# Interface edits in a nanobody designed against a NUDIX hydrolase

The target was a NUDIX hydrolase, or possibly one domain of it, from the Terrabacteria group. Its site combined strand residues and an adjoining loop with helical residues and the end of the modelled chain.

Target sequence: MFEGRVVSLRVDEVILTPGGRRARREVVEHPGAVGVVPVTAEGEVVLVRQYRYSVGEPLLEIPAGTIEPGEDPDDTVSRELAEETGYVAGETRRLASLYSSPGFCNEVIHIYLALVDPRPAELPAPDADEHLEVVMMPLDDAVALARSGGFKDAKSTVGILLAAPLLG

Starting nanobody: QVQLVESGGGLVQPGGSLRLSCAASRSISGSLYAGWYRQAPGKERESVASHSLFGRTTYADSVKGRFTISRDNAKNTVYLQMNSLKPEDTAVYYCTTREARTGKQSWGQGTQVTVSS

Computed backbone of the complex, before any changes:
Amino acid sequence: MFEGRVVSLRVDEVILTPGGRRARREVVEHPGAVGVVPVTAEGEVVLVRQYRYSVGEPLLEIPAGTIEPGEDPDDTVSRELAEETGYVAGETRRLASLYSSPGFCNEVIHIYLALVDPRPAELPAPDADEHLEVVMMPLDDAVALARSGGFKDAKSTVGILLAAPLLG
Amino acid sequence: QVQLVESGGGLVQPGGSLRLSCAASRSISGSLYAGWYRQAPGKERESVASHSLFGRTTYADSVKGRFTISRDNAKNTVYLQMNSLKPEDTAVYYCTTREARTGKQSWGQGTQVTVSS
Repeated sequence: MFEGRVVSLRVDEVILTPGGRRARREVVEHPGAVGVVPVTAEGEVVLVRQYRYSVGEPLLEIPAGTIEPGEDPDDTVSRELAEETGYVAGETRRLASLYSSPGFCNEVIHIYLALVDPRPAELPAPDADEHLEVVMMPLDDAVALARSGGFKDAKSTVGILLAAPLLG
Repeated sequence: QVQLVESGGGLVQPGGSLRLSCAASRSISGSLYAGWYRQAPGKERESVASHSLFGRTTYADSVKGRFTISRDNAKNTVYLQMNSLKPEDTAVYYCTTREARTGKQSWGQGTQVTVSS
């Protein structure tokens, strides 16, 4: 068993059926996360571009973050959206709760649609994540990108495709 | 483009009630919001009530507790129930919607509400 700051690795020995063979199962434990599809009054989606060390490249994604201990996912949505983009979450709706990679990880990602209010006049500096960039695009362009495989992560693709029918 | 047609305005005594209707030319179920504004003579147009995509209602402080916005998606219609009317509510009332996908806002031509003895 290995315990990191965000994830833990558990190795279990299990008995397979039929046959009773022993096997090892490696499980990455994760406390859970939210992803947010933020839509402005002007019909734009608020995205972030950030370097993803585990895949070695910058990705364009919906805002997302890990749920802190004792935190409701609804509160995580508002916190992460403000921290990463400076936008204030107005009304939100949960679109889905999905396992991100159930073959080896028990992370659940709660995906939300958020109608956002105008940005505050004074925003926190995003210097803690120097590769984080806010990117705005029209909703229809984000949908086209999701449909064409242009998002490289599942939560962005799923979130945008689930949000679009609710928006007309 | 969504076309909006208001009806239900008229003359009413203080304390009375009116129900405004706004018929939309096509579905409004995907609108970012649908709502009512009003404009009194010599004043700027102001928000009265709105109904968001997710069903949240918002009201101007001056009408809270007296006005109720609702919508009937099957009829593509937005309503404003106005109770306990005051002379200060006298204005032209406009229906509006905002498309979520484009941000485009559409307006009706307005209906007159007059509250007078």

All structures and binding outcomes described here were computed, and none was measured in an assay. Numbering is sequential along each chain and follows no antibody scheme.

In the starting model, the binder's CDR1 rested L32 against target A41 and L115. In CDR2, S52 and R56 hydrogen-bonded to target E91, while L53 and F54 met target L115. In CDR3, R98 bonded to the backbone of target A41, and R101 formed a salt bridge with target D140. Each round edited the best design so far, termed the baseline.

## Round 1. G30M and L32F

The binder received G30M and L32F, and the predicted outcome was improved binding. Binder G30 had only grazed target L166, L167 and G168, whereas methionine lay against them. Binder F32 kept the leucine's contacts with target A41 and L115 and added T40, and binder R101 gained a backbone hydrogen bond with target L167. The larger nonpolar side chains probably covered the surface better, though their contributions could not be separated. Both edits were carried forward.

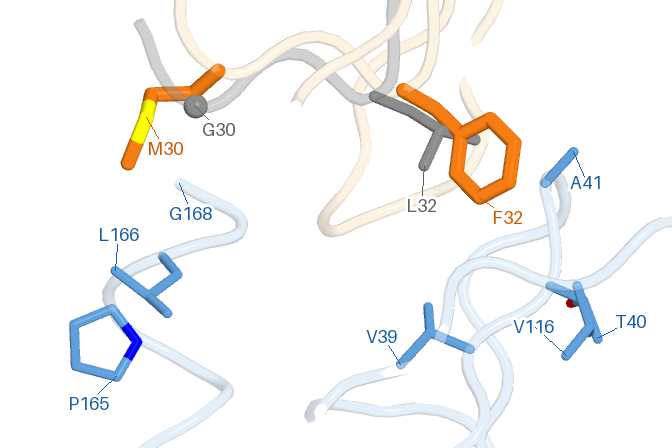
L32F and G30M near target T40, A41, L166 and G168, with old side chains gray, new ones orange and target residues blue. Throughout, dashed lines are the polar contacts of just the one model drawn; the description keeps to bonds found in a majority of the models.

## Round 2. F54L and R56T

When F54L and R56T were modelled, the complex was greatly destabilized. In the baseline, binder F54 covered target E91, T92, R93, L113 and L115, and binder R56 lay against E91 and bonded to it through the backbone. The variant could not be placed reliably, leaving no new contacts to show which edit mattered. It was discarded.

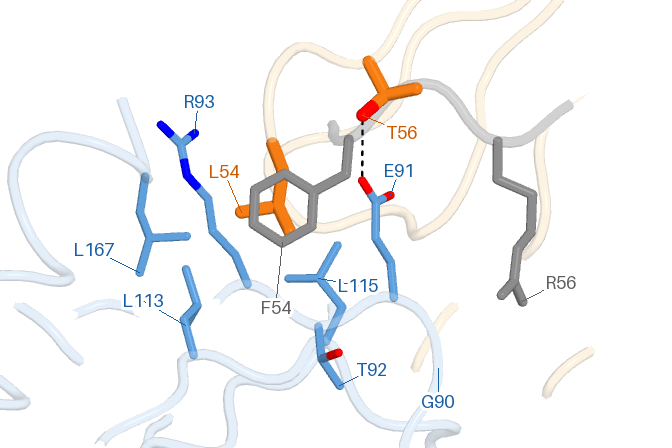
F54L and R56T with target E91, T92, R93, L113 and L115.

## Round 3. R56L, A100S and R101Y

With R56L, A100S and R101Y, affinity was predicted to fall sharply. Binder R101 had paired with target D140 and bonded to the backbone of A164 and G168, while binder A100 touched target L167. Tyrosine cannot form that salt bridge, a plausible cost, but there were three edits and no dependable structure to distinguish them. The baseline stood.

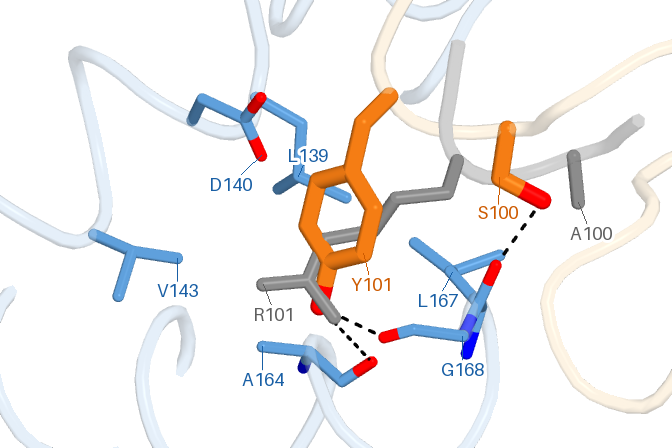
R101Y and A100S with target L139, D140, A164 and L167.

## Round 4. F32Y and G103R

Compared with the baseline, F32Y and G103R produced much looser predicted binding. The first added a hydroxyl to a ring lying against target T40, A41 and L115. The second put a long charged side chain where glycine had skimmed target A41, E42 and G43. Either might have crowded the interface, although the variant's position was uncertain. Neither was kept.

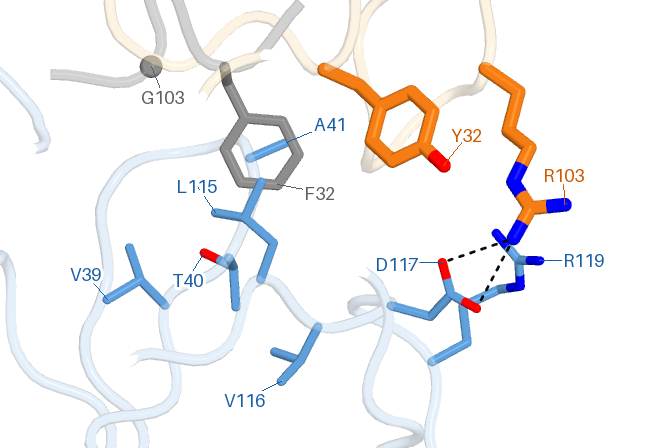
F32Y and G103R with target V39, T40, A41 and L115.

## Round 5. F32L and F54L

Bearing F32L and F54L, the binder was predicted to bind far less strongly. Both phenylalanines had contacted target L115, so shrinking them together may have left too little nonpolar contact there. No trustworthy arrangement emerged to confirm this, and the baseline was retained.

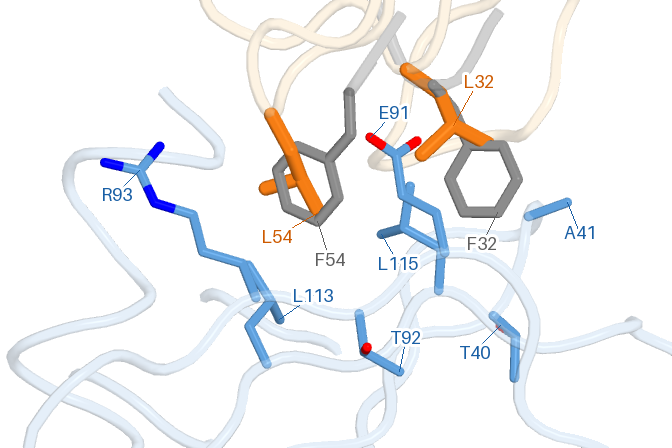
F54L and F32L with target T40, A41, E91, R93 and L115.

## Round 6. S52T and F54I

The edits S52T and F54I were made, and the computed outcome was a large decline. Binder S52 had hydrogen-bonded to target E91, next to the strand surface covered by binder F54. Both replacements branch close to the backbone and may have fitted poorly, but the bound geometry was unresolved. The edits were dropped.

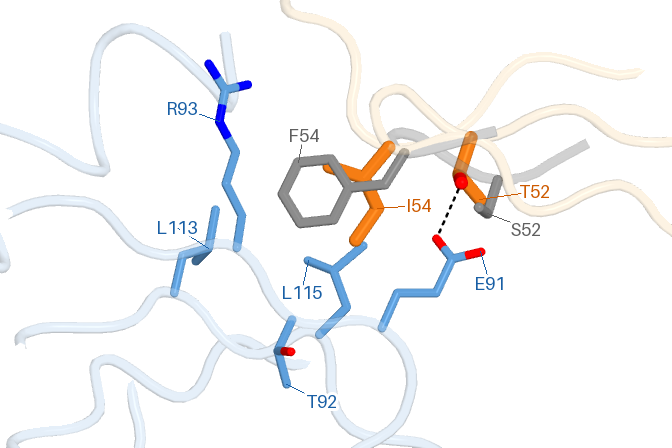
F54I and S52T with target E91, R93, L113 and L115.

## Round 7. R56K and G103R

Modelling R56K with G103R strongly destabilized the complex. Lysine preserved the positive charge beside target E91, yet the binder found no well-defined placement. G103R had also appeared in round 4, which cast suspicion on bulk near target A41 to G43 without isolating it. The baseline was unchanged.

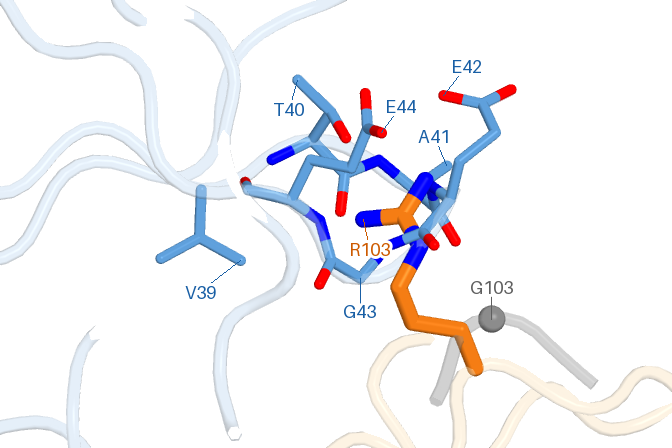
G103R near target A41, E42 and G43, with the variant laid onto the earlier design's pose.

## Round 8. S52P and R101G

With S52P and R101G, expected affinity dropped steeply. Proline removed the hydroxyl available to target E91, and glycine removed the side chain that had reached target L139 and D140. Losing polar anchors in two loops was a likely cause, though the variant gave no credible complex to inspect. It was set aside.

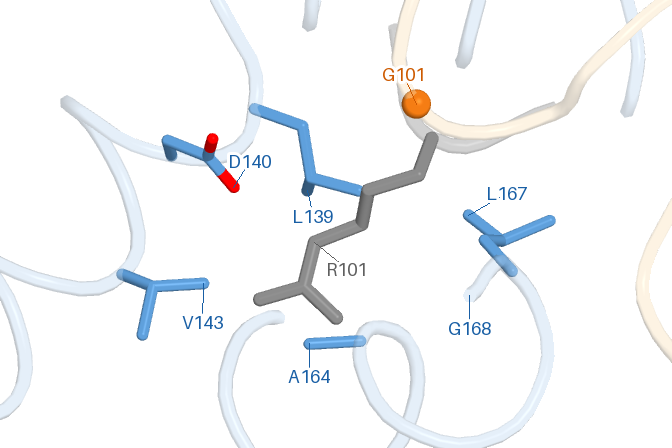
R101G with target L139, D140, A164 and G168.

## Round 9. M30K and F54L

Relative to the baseline, M30K and F54L produced tighter predicted binding. Binder K30 still lay along target L166, L167 and G168 and added a hydrogen bond to the backbone of P165. Lysine plausibly suited this helix end because it combines a nonpolar stem with an amine that can bond to exposed carbonyls. Binder L54 kept the phenylalanine's contacts except target L113. Elsewhere, binder F32 reached target V39 and binder R101 settled against target D140.

Leucine was therefore acceptable at position 54 in this setting, suggesting that the losses in rounds 2 and 5 depended on the accompanying residues. Both edits entered the baseline.

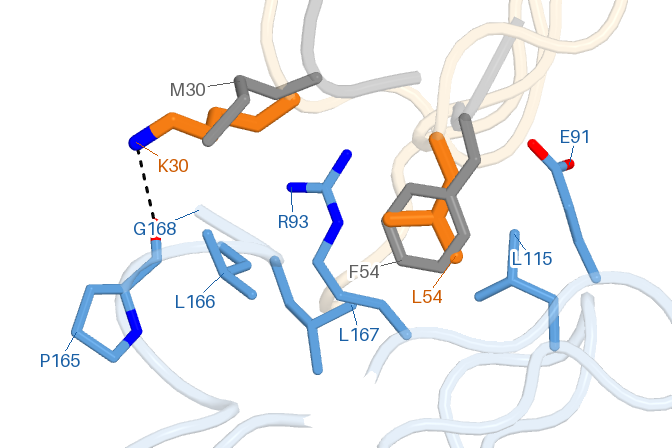
F54L and M30K with target E91, R93, L115, P165 and L166.

## Round 10. S52T, A100L and G103K

Carrying S52T, A100L and G103K, the binder was predicted to hold the target much more weakly. Each edit added bulk, respectively beside target E91, L167 and the A41 to G43 stretch. Crowding was a reasonable inference, but the model was too uncertain to locate it. None of the edits was kept.

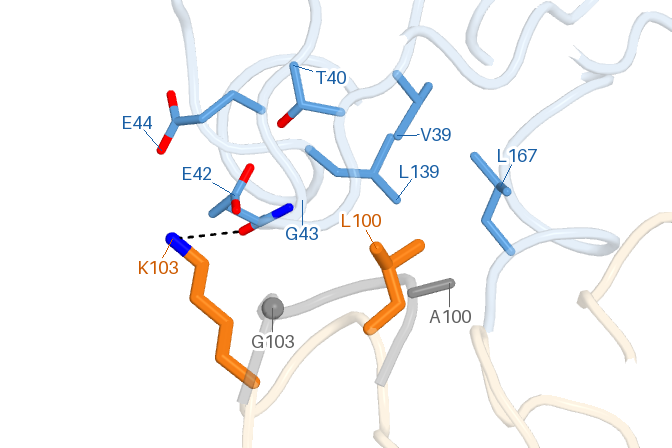
A100L and G103K with target E42, G43, L139 and L167.

## Round 11. R56H and T102R

The binder received R56H and T102R, and the predicted outcome was a decline. Binder H56 still touched target E91 but lost the backbone hydrogen bond. Binder R102 formed a salt bridge with target D140, whereas threonine had only brushed target E42 and G43. The new bridge may have added little because binder R101 already paired with D140. The baseline stood.

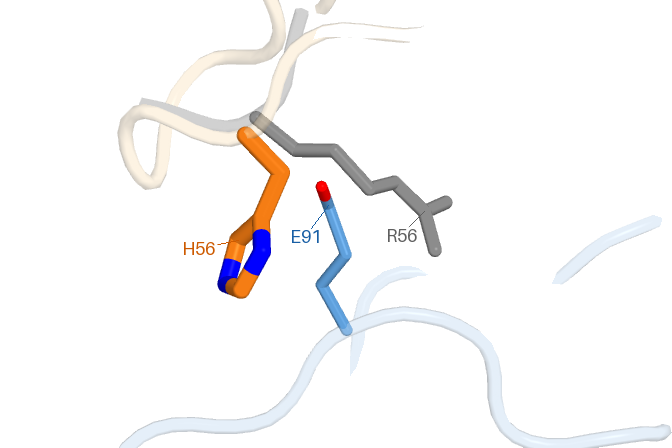
R56H beside target E91.

## Round 12. S31A, L53V and E99M

When S31A, L53V and E99M were modelled, the complex was stabilized. Binder position 31 made no consistent contact before or after, and V53 kept the leucine's contacts with target L115 and L167. Binder E99 had scarcely reached target A41, whereas M99 rested on target G168.

Binder K30 exchanged its packing against G168 for a bond between backbones, and binder A100 gained a similar bond to G168. Binder L54 reached target L113, while binder R101 lost packing against target D140 but kept the salt bridge. Better pairing with the target's chain end may explain the gain, although no edit was isolated. All three were carried forward.

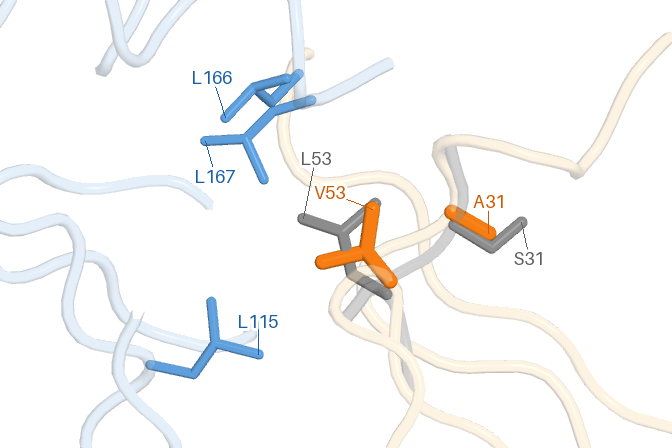
L53V and S31A with target L115, L166 and L167.

## Round 13. R56S and R101Y

With R56S and R101Y, predicted affinity fell markedly. Binder S56 hydrogen-bonded to target E91 but no longer lay against it. Binder Y101 touched target L139, D140, L167 and G168 without arginine's salt bridge or hydrogen bonds. Binder K30 also lost its bond to G168, and binder M99 its contact there. Aromatic packing apparently did not replace the polar network, though R56S may have contributed. The variant was discarded.

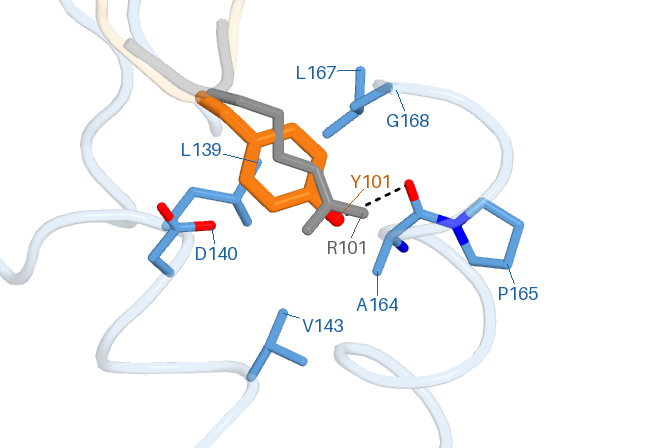
R101Y with target L139, D140, L167 and G168.

## Round 14. K30T, S52I and G55L

Against the baseline, K30T, S52I and G55L gave far looser computed binding. Threonine was probably too short to reproduce lysine's bond to target P165. Isoleucine lacked serine's hydroxyl for target E91, and leucine added bulk where glycine had only just met E91. These explanations stayed tentative without a reliable bound structure, and the baseline was retained.

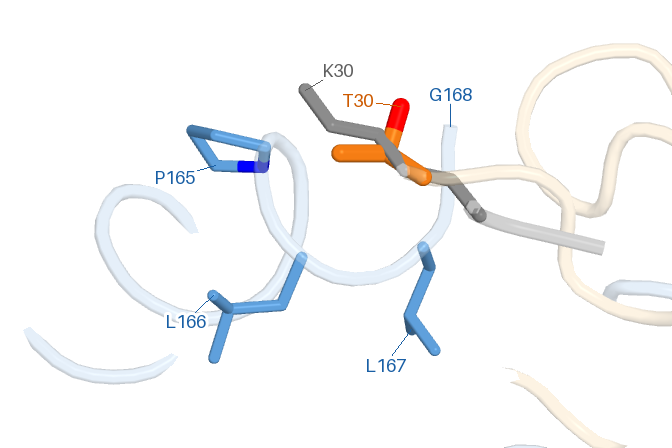
K30T with target P165, L166, L167 and G168.

## Round 15. R56H and R98F

Bearing R56H and R98F, the binder was predicted to bind less strongly. Binder H56 touched and hydrogen-bonded to target E91. Binder F98 spread across target A41, E42 and G43 but gave up arginine's bond to the A41 backbone. Binder R101 shifted its packing and lost its bond to target L167, and binder L54 lost target L113. The broader contact seemingly did not repay these losses, and neither edit was kept.

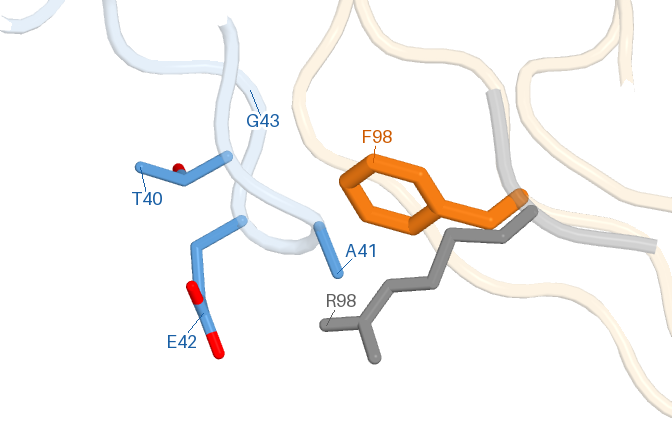
R98F with target T40, A41, E42 and G43.

## Round 16. R56H and R101N

The edits R56H and R101N were made, and the predicted outcome was a large decline. Binder N101 retained only packing and a backbone bond with target G168, losing L139, D140, A164 and L167. Binder H56 made no hydrogen bond to target E91, and binder L54 lost target L113. The other R56H variants had declined less, suggesting that the short, neutral asparagine carried a substantial cost. The baseline stood.

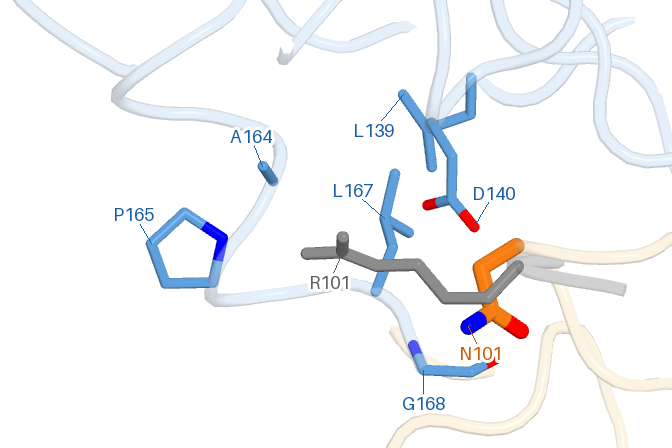
R101N with target L139, D140, A164 and G168.

## The resulting design and the target's preferences

The best design came from round 12 and was predicted to bind far better than the start. Its net edits were G30K, S31A, L32F, L53V, F54L and E99M.

Final nanobody: QVQLVESGGGLVQPGGSLRLSCAASRSISKAFYAGWYRQAPGKERESVASHSVLGRTTYADSVKGRFTISRDNAKNTVYLQMNSLKPEDTAVYYCTTRMARTGKQSWGQGTQVTVSS

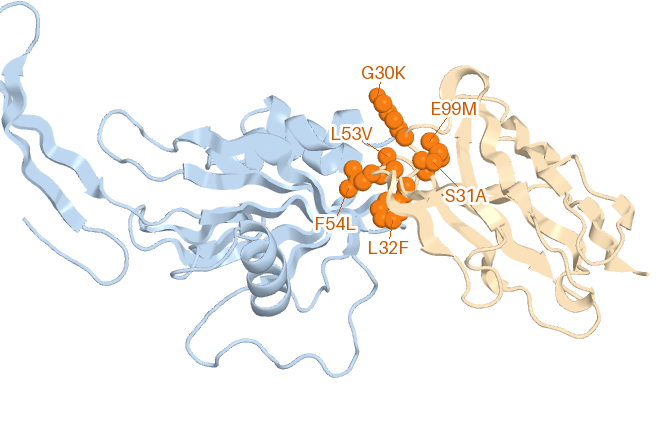
The final complex, with the target pale blue, the binder pale orange and side chains differing from the start as orange spheres.

Because edits always came in groups, preferences at single positions remained inferences. The predictions favored a nonpolar patch over target L115 and its neighbours, supplied by binder F32, a valine or leucine at 53, and a leucine or phenylalanine at 54. At the target's chain end they favored a long side chain at binder position 30, with lysine also bonding to target P165, alongside binder M99 and a small A100.

Around this patch, the predictions favored polar anchors: binder S52 and R56 for target E91, binder R98 for the backbone of target A41, and especially binder R101 for target D140 and the backbone near the chain end. They disfavored every variant that replaced one of these anchors, as well as those that put bulky side chains at binder G55, A100 or G103.